The starting design is a nanobody directed at a minor capsid protein from the Terrabacteria group.

Target sequence: MMPIPRRLLRQACTVRVPRDSFYRGEYEEPVTIGRVCYEPASSIGGTANSGGSPHQEQNPVRGTLFIDPRASEGAFEVPAGSLVKVDGMETEAVVRECAAIMCGGRVHHWEVVLK

Starting nanobody: EVKLVESGGGLVQPGGSLRLSCAASGFIDGINTMAWYRQTPGKQRDLVADIDSEGDTYYGDSVKGRFTISRDNTKNTVYLQMNSLKPEDTAVYYCTAGVKVRGRGGRPRISWGQGTQVTVSS

In silico complex, binder last:
């Protein structure tokens, strides 16, 4: 699996991770992850990225954030429930999931689904 | 708090060599990728090279084959060996690291050094 092209890793984001398992609006101090890539979800058709599932329609995906554990500055696996703000976003997005894409027993990159 | 201190910059003739060092100090739980950037006046900082905690390296095209990055994890130090220097290598060189601070949340924070001047001139 080839690395993510560095020319696509040109954005930064801030991340606020929930403190402990006691998730009631308390978050760790914000941290920055540099050299990431955010791919906004398509809004054409309204349901193309949501599929046919009622759950997907109720919580539409805003897009996918790509983090490379080697190339992205300050990279870490972002827990679900974290708040993320990528360059140019008006409001923080919530992490629905952070999928580790594996290659050769190591994380190749993370795909962070934002809602 | 974490502090990155660069050293080894200076004036050198074309074709010469320099070795930059950058030591991280403070209450450090861990360091992931360490990197060298350079910046000339009026331009954005460019990535020169990086090295992860496993020793895997990356080099920008303009320096590949001439520069070598290395790290000593026991000293939390990164080095840049710069050979066959050219006038276009003239810049301020900055080191960076993603650092986990002991006693804080477990997330890395990006730290930058103050920069060290490298001048390649006849």
């Amino acid at each position: 699996m080839m690395p993510i092209p560095r020319r696509l890793l040109r954005q930064a984001c801030t991340v606020r991770v929930p403190r402990d398992s006691f998730y009631r609006g308390e978050y760790e101090e914000p941290v920055t992850i540099g050299r990431v890539c955010y791919e906004p979800a398509s809004s054409i058709g309204g349901t193309a990225n949501s599929g046919g599932s009622p759950h997907q329609e109720q919580n539409p995906v805003r897009g996918t954030l790509f983090i490379d554990p080697r190339a992205s500055e300050g990279a870490f696996e972002v827990p679900a429930g974290s708040l993320v703000k990528v360059d140019g976003m008006e409001t923080e997005a919530v992490v629905r999931e952070c999928a580790a894409i594996m290659c050769g027993g190591r994380v190749h990159h993370w795909e962070v689904v934002l809602k | 708090e974490v502090k990155l201190v660069e050293s080894g910059g200076g004036l050198v003739q074309p074709g010469g060599s320099l070795r930059l060092s950058c030591a991280a100090s403070g209450f450090i739980d861990g360091i992931n990728t360490m990197a060298w950037y350079r910046q000339t006046p009026g331009k954005q900082r460019d990535l020169v090279a990086d090295i992860d905690s496993e020793g895997d390296t990356y080099y920008g095209d303009s320096v590949k084959g001439r520069f070598t990055i290395s790290r000593d994890n026991t000293k939390n130090t990164v080095y840049l060996q710069m050979n066959s220097l050219k006038p276009e290598d003239t810049a301020v060189y900055y080191c960076t690291a993603g650092v986990k601070v002991r006693g804080r949340g477990g997330r890395p924070r990006i730290s930058w050094g103050q920069g060290t001047q490298v001048t390649v001139s006849s």

All structures and binding effects here are model predictions, and experiments might show something different. Residues are numbered sequentially along each chain, not by an antibody scheme.

The nanobody's CDR2 faces basic target residues: D50 forms salt bridges with R6 and R35, D52 and D56 pair with R106, and Y58 rests against R6. In CDR3, residues 107 to 110 cover a partly nonpolar surface that includes target V17, V31, T32 and F76. T33 in CDR1 hydrogen-bonds to the backbone of target R70, and framework Y37 to target E73. Each variant is made from the incumbent, the best design so far, and compared with it.

## Variant 1: R107F

What happens when R107F puts an aromatic ring in CDR3?

Prediction: The variant ranks far lower. R107 lies against target V17, V31 and F76 and forms a salt bridge with E28. Phenylalanine could suit the nonpolar residues but cannot pair with the acid, which may be why the model finds no reliable binding arrangement.

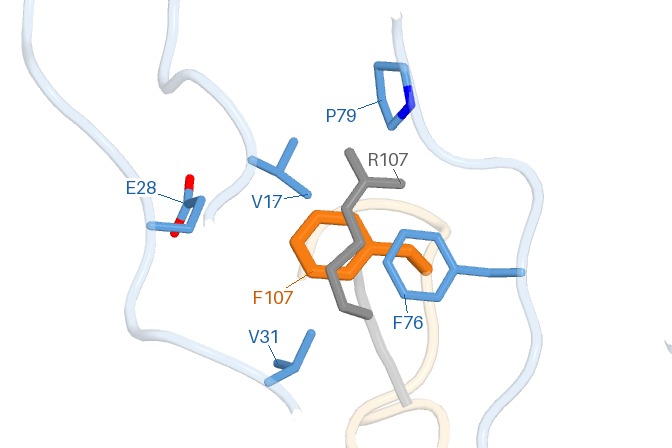
R107F beside target V17, E28, V31, F76 and P79, with the old side chain gray, the new one orange and target residues blue. The close-ups each come from a single predicted structure, whose polar contacts are dashed; some don't hold up in repeat predictions, and the text doesn't count them.

## Variant 2: D50E

How does D50E, a longer acid in CDR2, affect binding?

Prediction: It is expected to reduce affinity greatly. D50 bridges target R6 and R35, whereas E50 leaves the complex uncertain. The charge is unchanged, so the extra methylene probably puts the carboxylate out of position between these arginines.

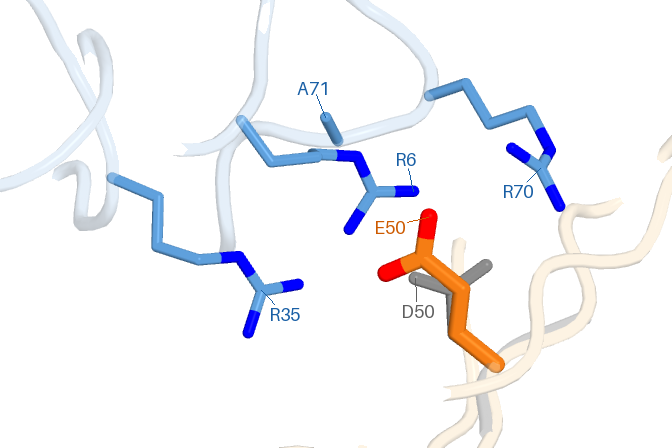
D50E laid onto the earlier design's pose, with target R6, R35, R70 and A71.

## Variant 3: T33D+D52E

What comes of editing CDR1 and CDR2 together with T33D+D52E?

Prediction: The pair underperforms badly in silico. In the incumbent, T33 bonds to the backbone of target R70 and D52 pairs with target R106. The variant cannot be placed with confidence. Added charge or altered reach could be responsible, and the edits' effects cannot be separated.

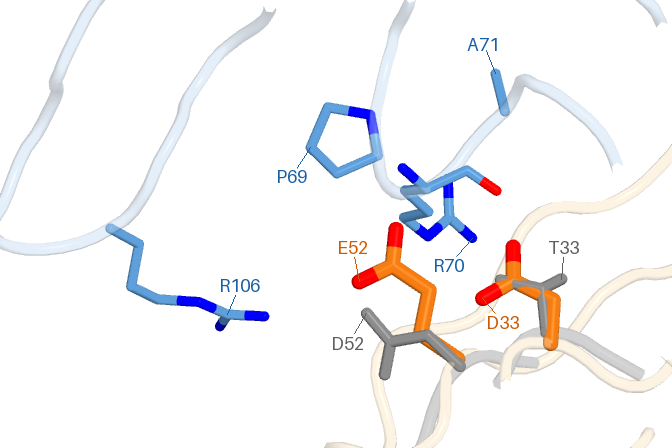
T33D+D52E overlaid on the earlier pose, with target P69, R70, A71 and R106.

## Variant 4: R107H

How does histidine compare with arginine in the CDR3 edit R107H?

Prediction: By the model, this variant is much less likely to bind, and its contacts are unresolved. Histidine is shorter and mostly neutral. Like phenylalanine, it presumably cannot both lie along target V17, V31 and F76 and offer a positive charge to E28.

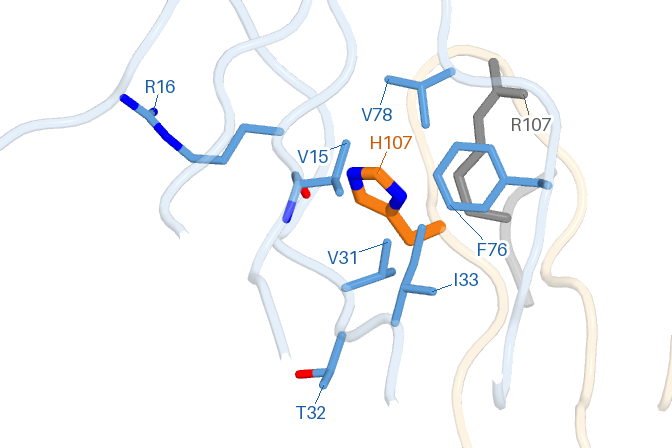
R107H on the earlier pose, with target V15, R16, V31, T32, I33, F76 and V78.

## Variant 5: T33I+D52G

What if T33I+D52G makes CDR1 more hydrophobic and removes an acid from CDR2?

Prediction: The variant ranks higher and becomes the incumbent. I33 trades threonine's hydrogen bond for packing against target R70, A71 and S72. G52 gives up the salt bridge to target R106 and makes no lasting contact, while framework L47 now meets target R35. The new packing may outweigh the lost polar bonds, though this comparison credits neither edit alone.

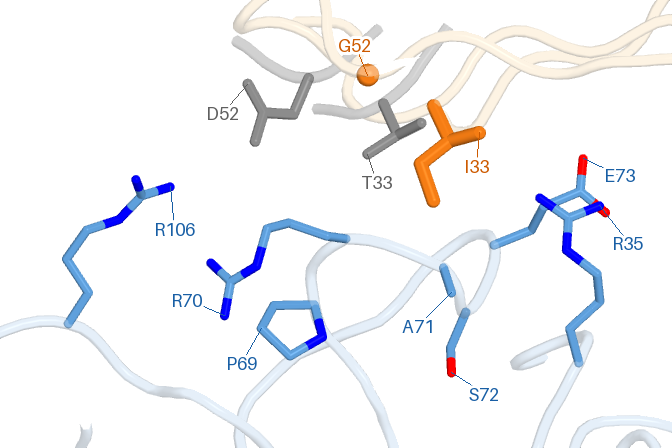
T33I+D52G with target R35, P69, R70, A71, S72, E73 and R106.

## Variant 6: D29S+I110L

Where does D29S+I110L, spanning CDR1 and CDR3, leave the design?

Prediction: It is predicted to bind much more weakly. D29 has no stable partner on the target, while I110 sits against target T32 and E73. That makes position 110 the likelier cause, but the variant yields no dependable structure to check this against.

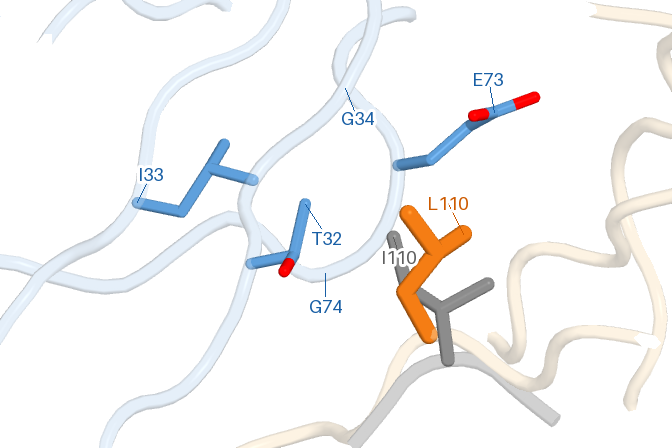
The I110L edit with target T32, I33, G34, E73 and G74.

## Variant 7: R109Y

What does R109Y, a tyrosine for arginine in CDR3, do?

Prediction: Affinity is expected to be sharply reduced. R109 leans on target V31, and with tyrosine the nanobody has no convincing placement. A rigid ring may fit poorly where a flexible chain lies, or the positive charge may matter near the target's acidic residues.

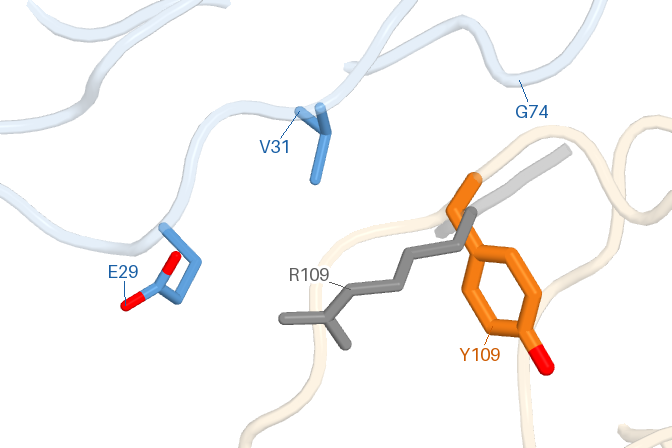
R109Y with target E29, V31 and G74.

## Variant 8: I33T

What happens when I33T restores the starting CDR1 residue while G52 stays?

Prediction: The variant ranks far below the incumbent. T33 hydrogen-bonds to the backbone of target R70 and A71 and touches E73, but isoleucine's packing on R70, A71 and S72 is gone. Binder Y37 also stops packing against target E73. This isolates the value of I33 alongside G52 and suggests that nonpolar coverage of this target loop counts for more than hydrogen bonds from this position.

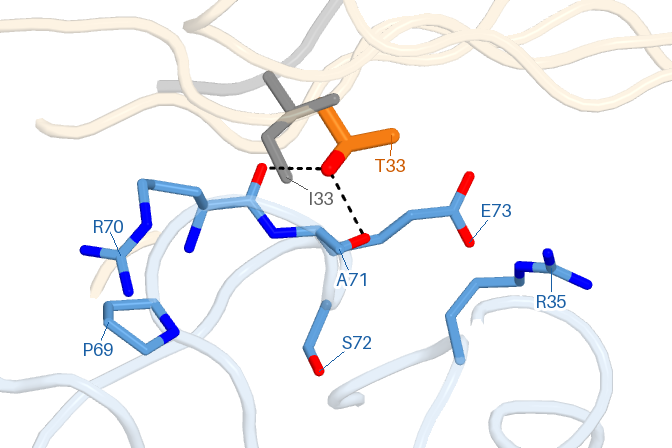
I33T with target R35, P69, R70, A71, S72 and E73.

## Variant 9: D50N+R109Y

How does D50N+R109Y, removing a charge from both CDR2 and CDR3, fare?

Prediction: It underperforms by a wide margin in silico, with no trustworthy pose. Asparagine cannot form D50's salt bridges to target R6 and R35, and tyrosine replaces the arginine resting on target V31. R109Y alone already ranks far lower, so the cost of D50N remains unknown.

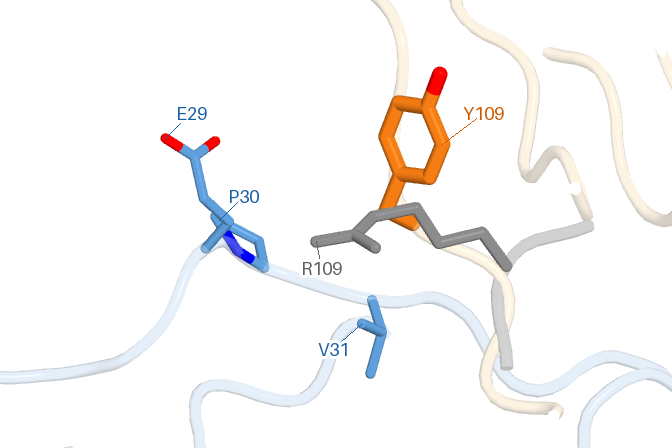
The R109Y edit with target E29, P30 and V31.

## Variant 10: I110L

What does the CDR3 edit I110L do on its own?

Prediction: The model makes binding much less likely. I110's fit against target T32 and E73 gives way to an uncertain complex, so D29S is not needed to explain variant 6. Leucine has the same size but branches farther from the backbone, a change in shape that this incumbent apparently does not accommodate.

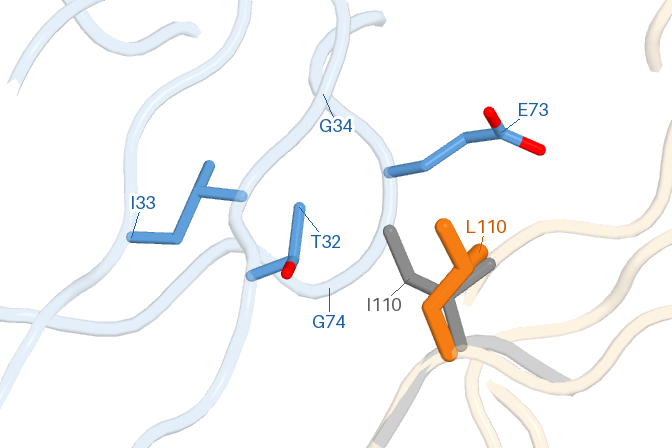
I110L superposed on the earlier pose, with target T32, I33, G34, E73 and G74.

## Variant 11: I110F

And what of I110F, a larger side chain at the same position?

Prediction: This variant also ranks far lower, and its contacts cannot be assigned reliably. The ring may be too bulky for the space that isoleucine fills beside target T32 and E73. Hydrophobicity alone seems insufficient here.

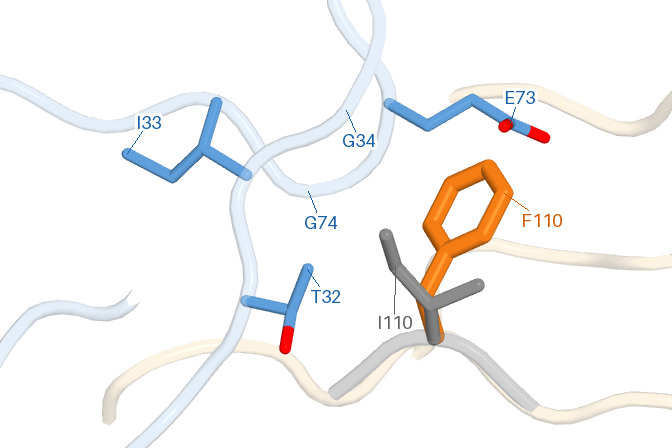
I110F on the earlier pose, with target T32, I33, G34, E73 and G74.

## Variant 12: N32G

What follows when N32G removes a CDR1 side chain?

Prediction: Much weaker binding is predicted, with no settled pose. N32 only grazes target G74 and A75, so its contacts do not explain so large an effect. Glycine might loosen the loop that positions binder I33.

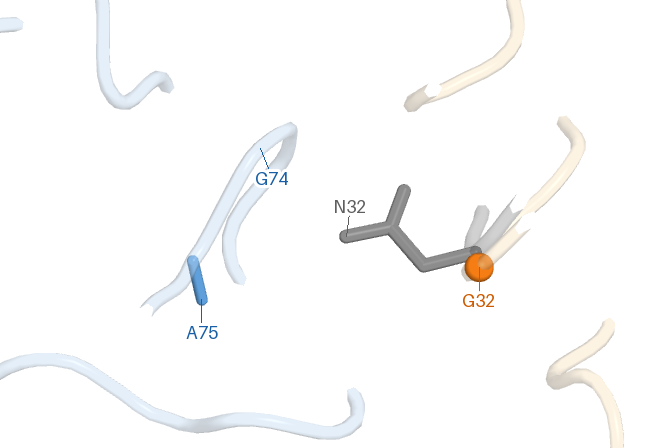
N32G with target G74 and A75.

## Variant 13: G52T

How does the design respond when G52T adds a small, branched side chain to CDR2?

Prediction: The edit is expected to enhance affinity greatly, and it is carried forward. Where glycine had no steady partner, T52 nestles against target R70 and A71. Binder N32 gains hydrogen bonds to the backbone of target P69 and S72, and binder E54 meets R70, although framework Y37 and L47 lose their contacts with target R35. Threonine plausibly fills a gap and seats both CDR1 and CDR2 against the target loop.

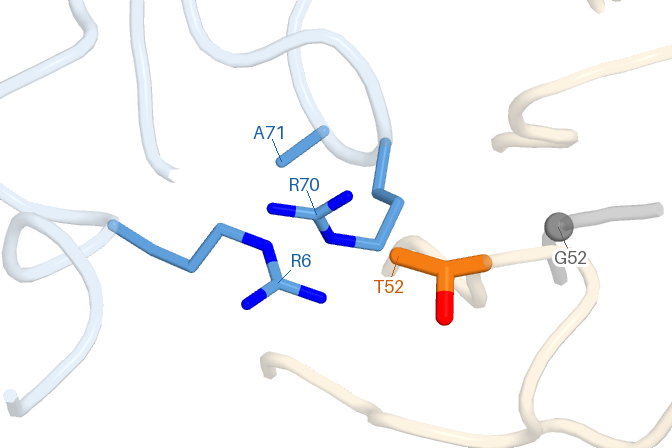
G52T with target R6, R70 and A71.

## Variant 14: I110L

What does I110L do in CDR3 with T52 present?

Prediction: The variant outperforms the incumbent in silico and replaces it. I110 touches target T32, I33 and E73. L110 keeps the packing on T32 and E73 and adds a backbone-to-backbone hydrogen bond with T32. Binder N32 gains a bond to the backbone of target G74, while T52 loses contact with target A71 and E54 with target R70.

The same edit ranks far lower with G52, so its effect depends on position 52. Perhaps T52 seats the nanobody in a way that lets leucine fit.

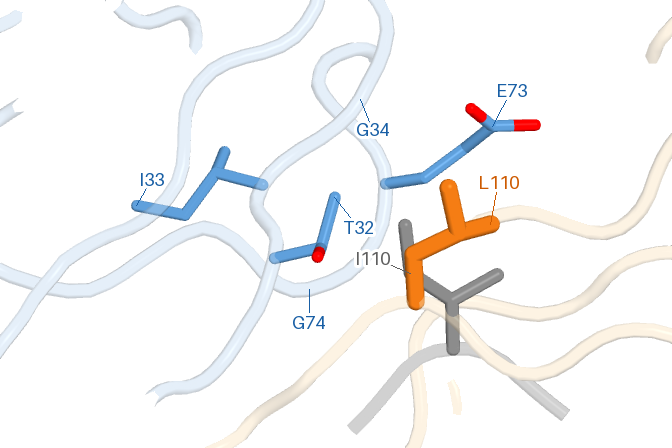
I110L with target T32, I33, G34, E73 and G74.

## Variant 15: N32Y+I33N

What is the effect of the neighbouring CDR1 edits N32Y+I33N?

Prediction: The variant is far less likely to bind, by the model, and has no clear placement. N32 bonds to the backbone of target P69, S72 and G74, and binder I33 covers target A71 and E73. Tyrosine probably cannot reproduce those bonds, and asparagine offers less nonpolar surface than isoleucine. Either edit could account for the drop.

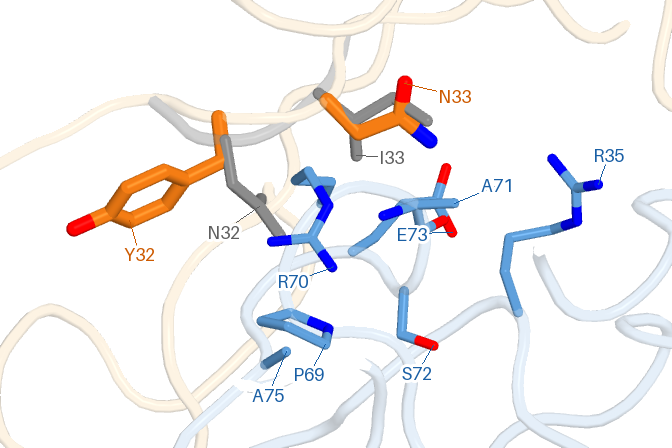
N32Y+I33N on the earlier pose, with target R35, P69, R70, A71, S72, E73 and A75.

## Variant 16: Y58D

What if Y58D exchanges a CDR2 ring for an acid?

Prediction: The nanobody is predicted to bind far more weakly. Y58 lies against target R6, whereas D58 gives no well-defined complex. An acid could attract arginine, but the broad tyrosine ring seems to suit it better, perhaps because binder D50 and D56 already supply negative charge.

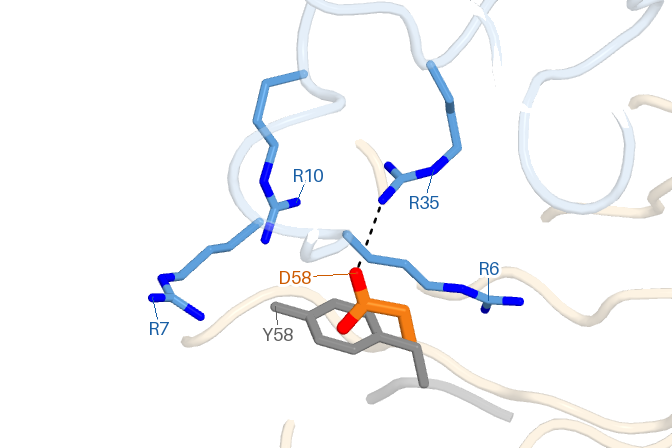
Y58D with target R6, R7, R10 and R35.

## The highest-ranked design

Variant 14 is the best overall. It carries T33I+D52T+I110L relative to the starting design and ranks far higher, with a confidently predicted interface.

Final nanobody: EVKLVESGGGLVQPGGSLRLSCAASGFIDGINIMAWYRQTPGKQRDLVADITSEGDTYYGDSVKGRFTISRDNTKNTVYLQMNSLKPEDTAVYYCTAGVKVRGRGGRPRLSWGQGTQVTVSS

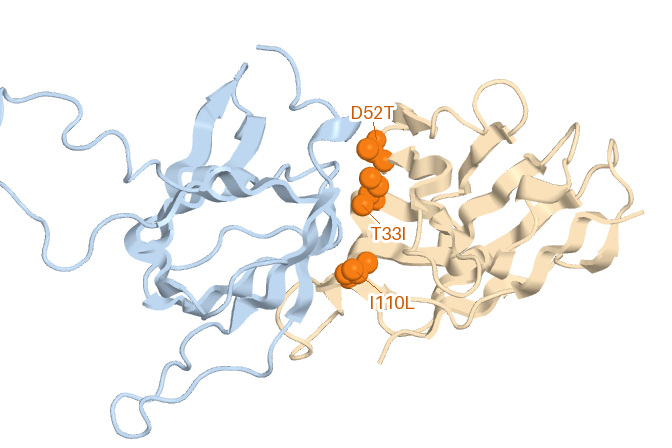
The whole final complex, with the target pale blue, the binder pale orange and side chains that differ from the start as orange spheres.

## What this target wants from a binder

Along the target loop from P69 to G74, the predictions favor asparagine at binder position 32 for hydrogen bonds to the backbone, with isoleucine at 33 and threonine at 52 for packing. Binder Y37 and T96 add hydrogen bonds to target E73.

At the target's arginines, they favor a short acid at binder position 50 between R6 and R35, and tyrosine at 58 against R6. In the final model, binder E54 also pairs with target R106, and D56 with R6.

In CDR3, they favor arginine at 107, which combines nonpolar contact with a salt bridge to target E28, and arginine at 109 against target V31. Between them, P108 rests on target G74 and F76. Position 110 does best with a branched aliphatic residue: leucine with T52, but isoleucine with G52.

The predictions argue against the rings tried at 107, 109 and 110, a longer acid at 50, aspartate at 58 and glycine at 32. They also caution against assuming that a conservative edit behaves alike in every background.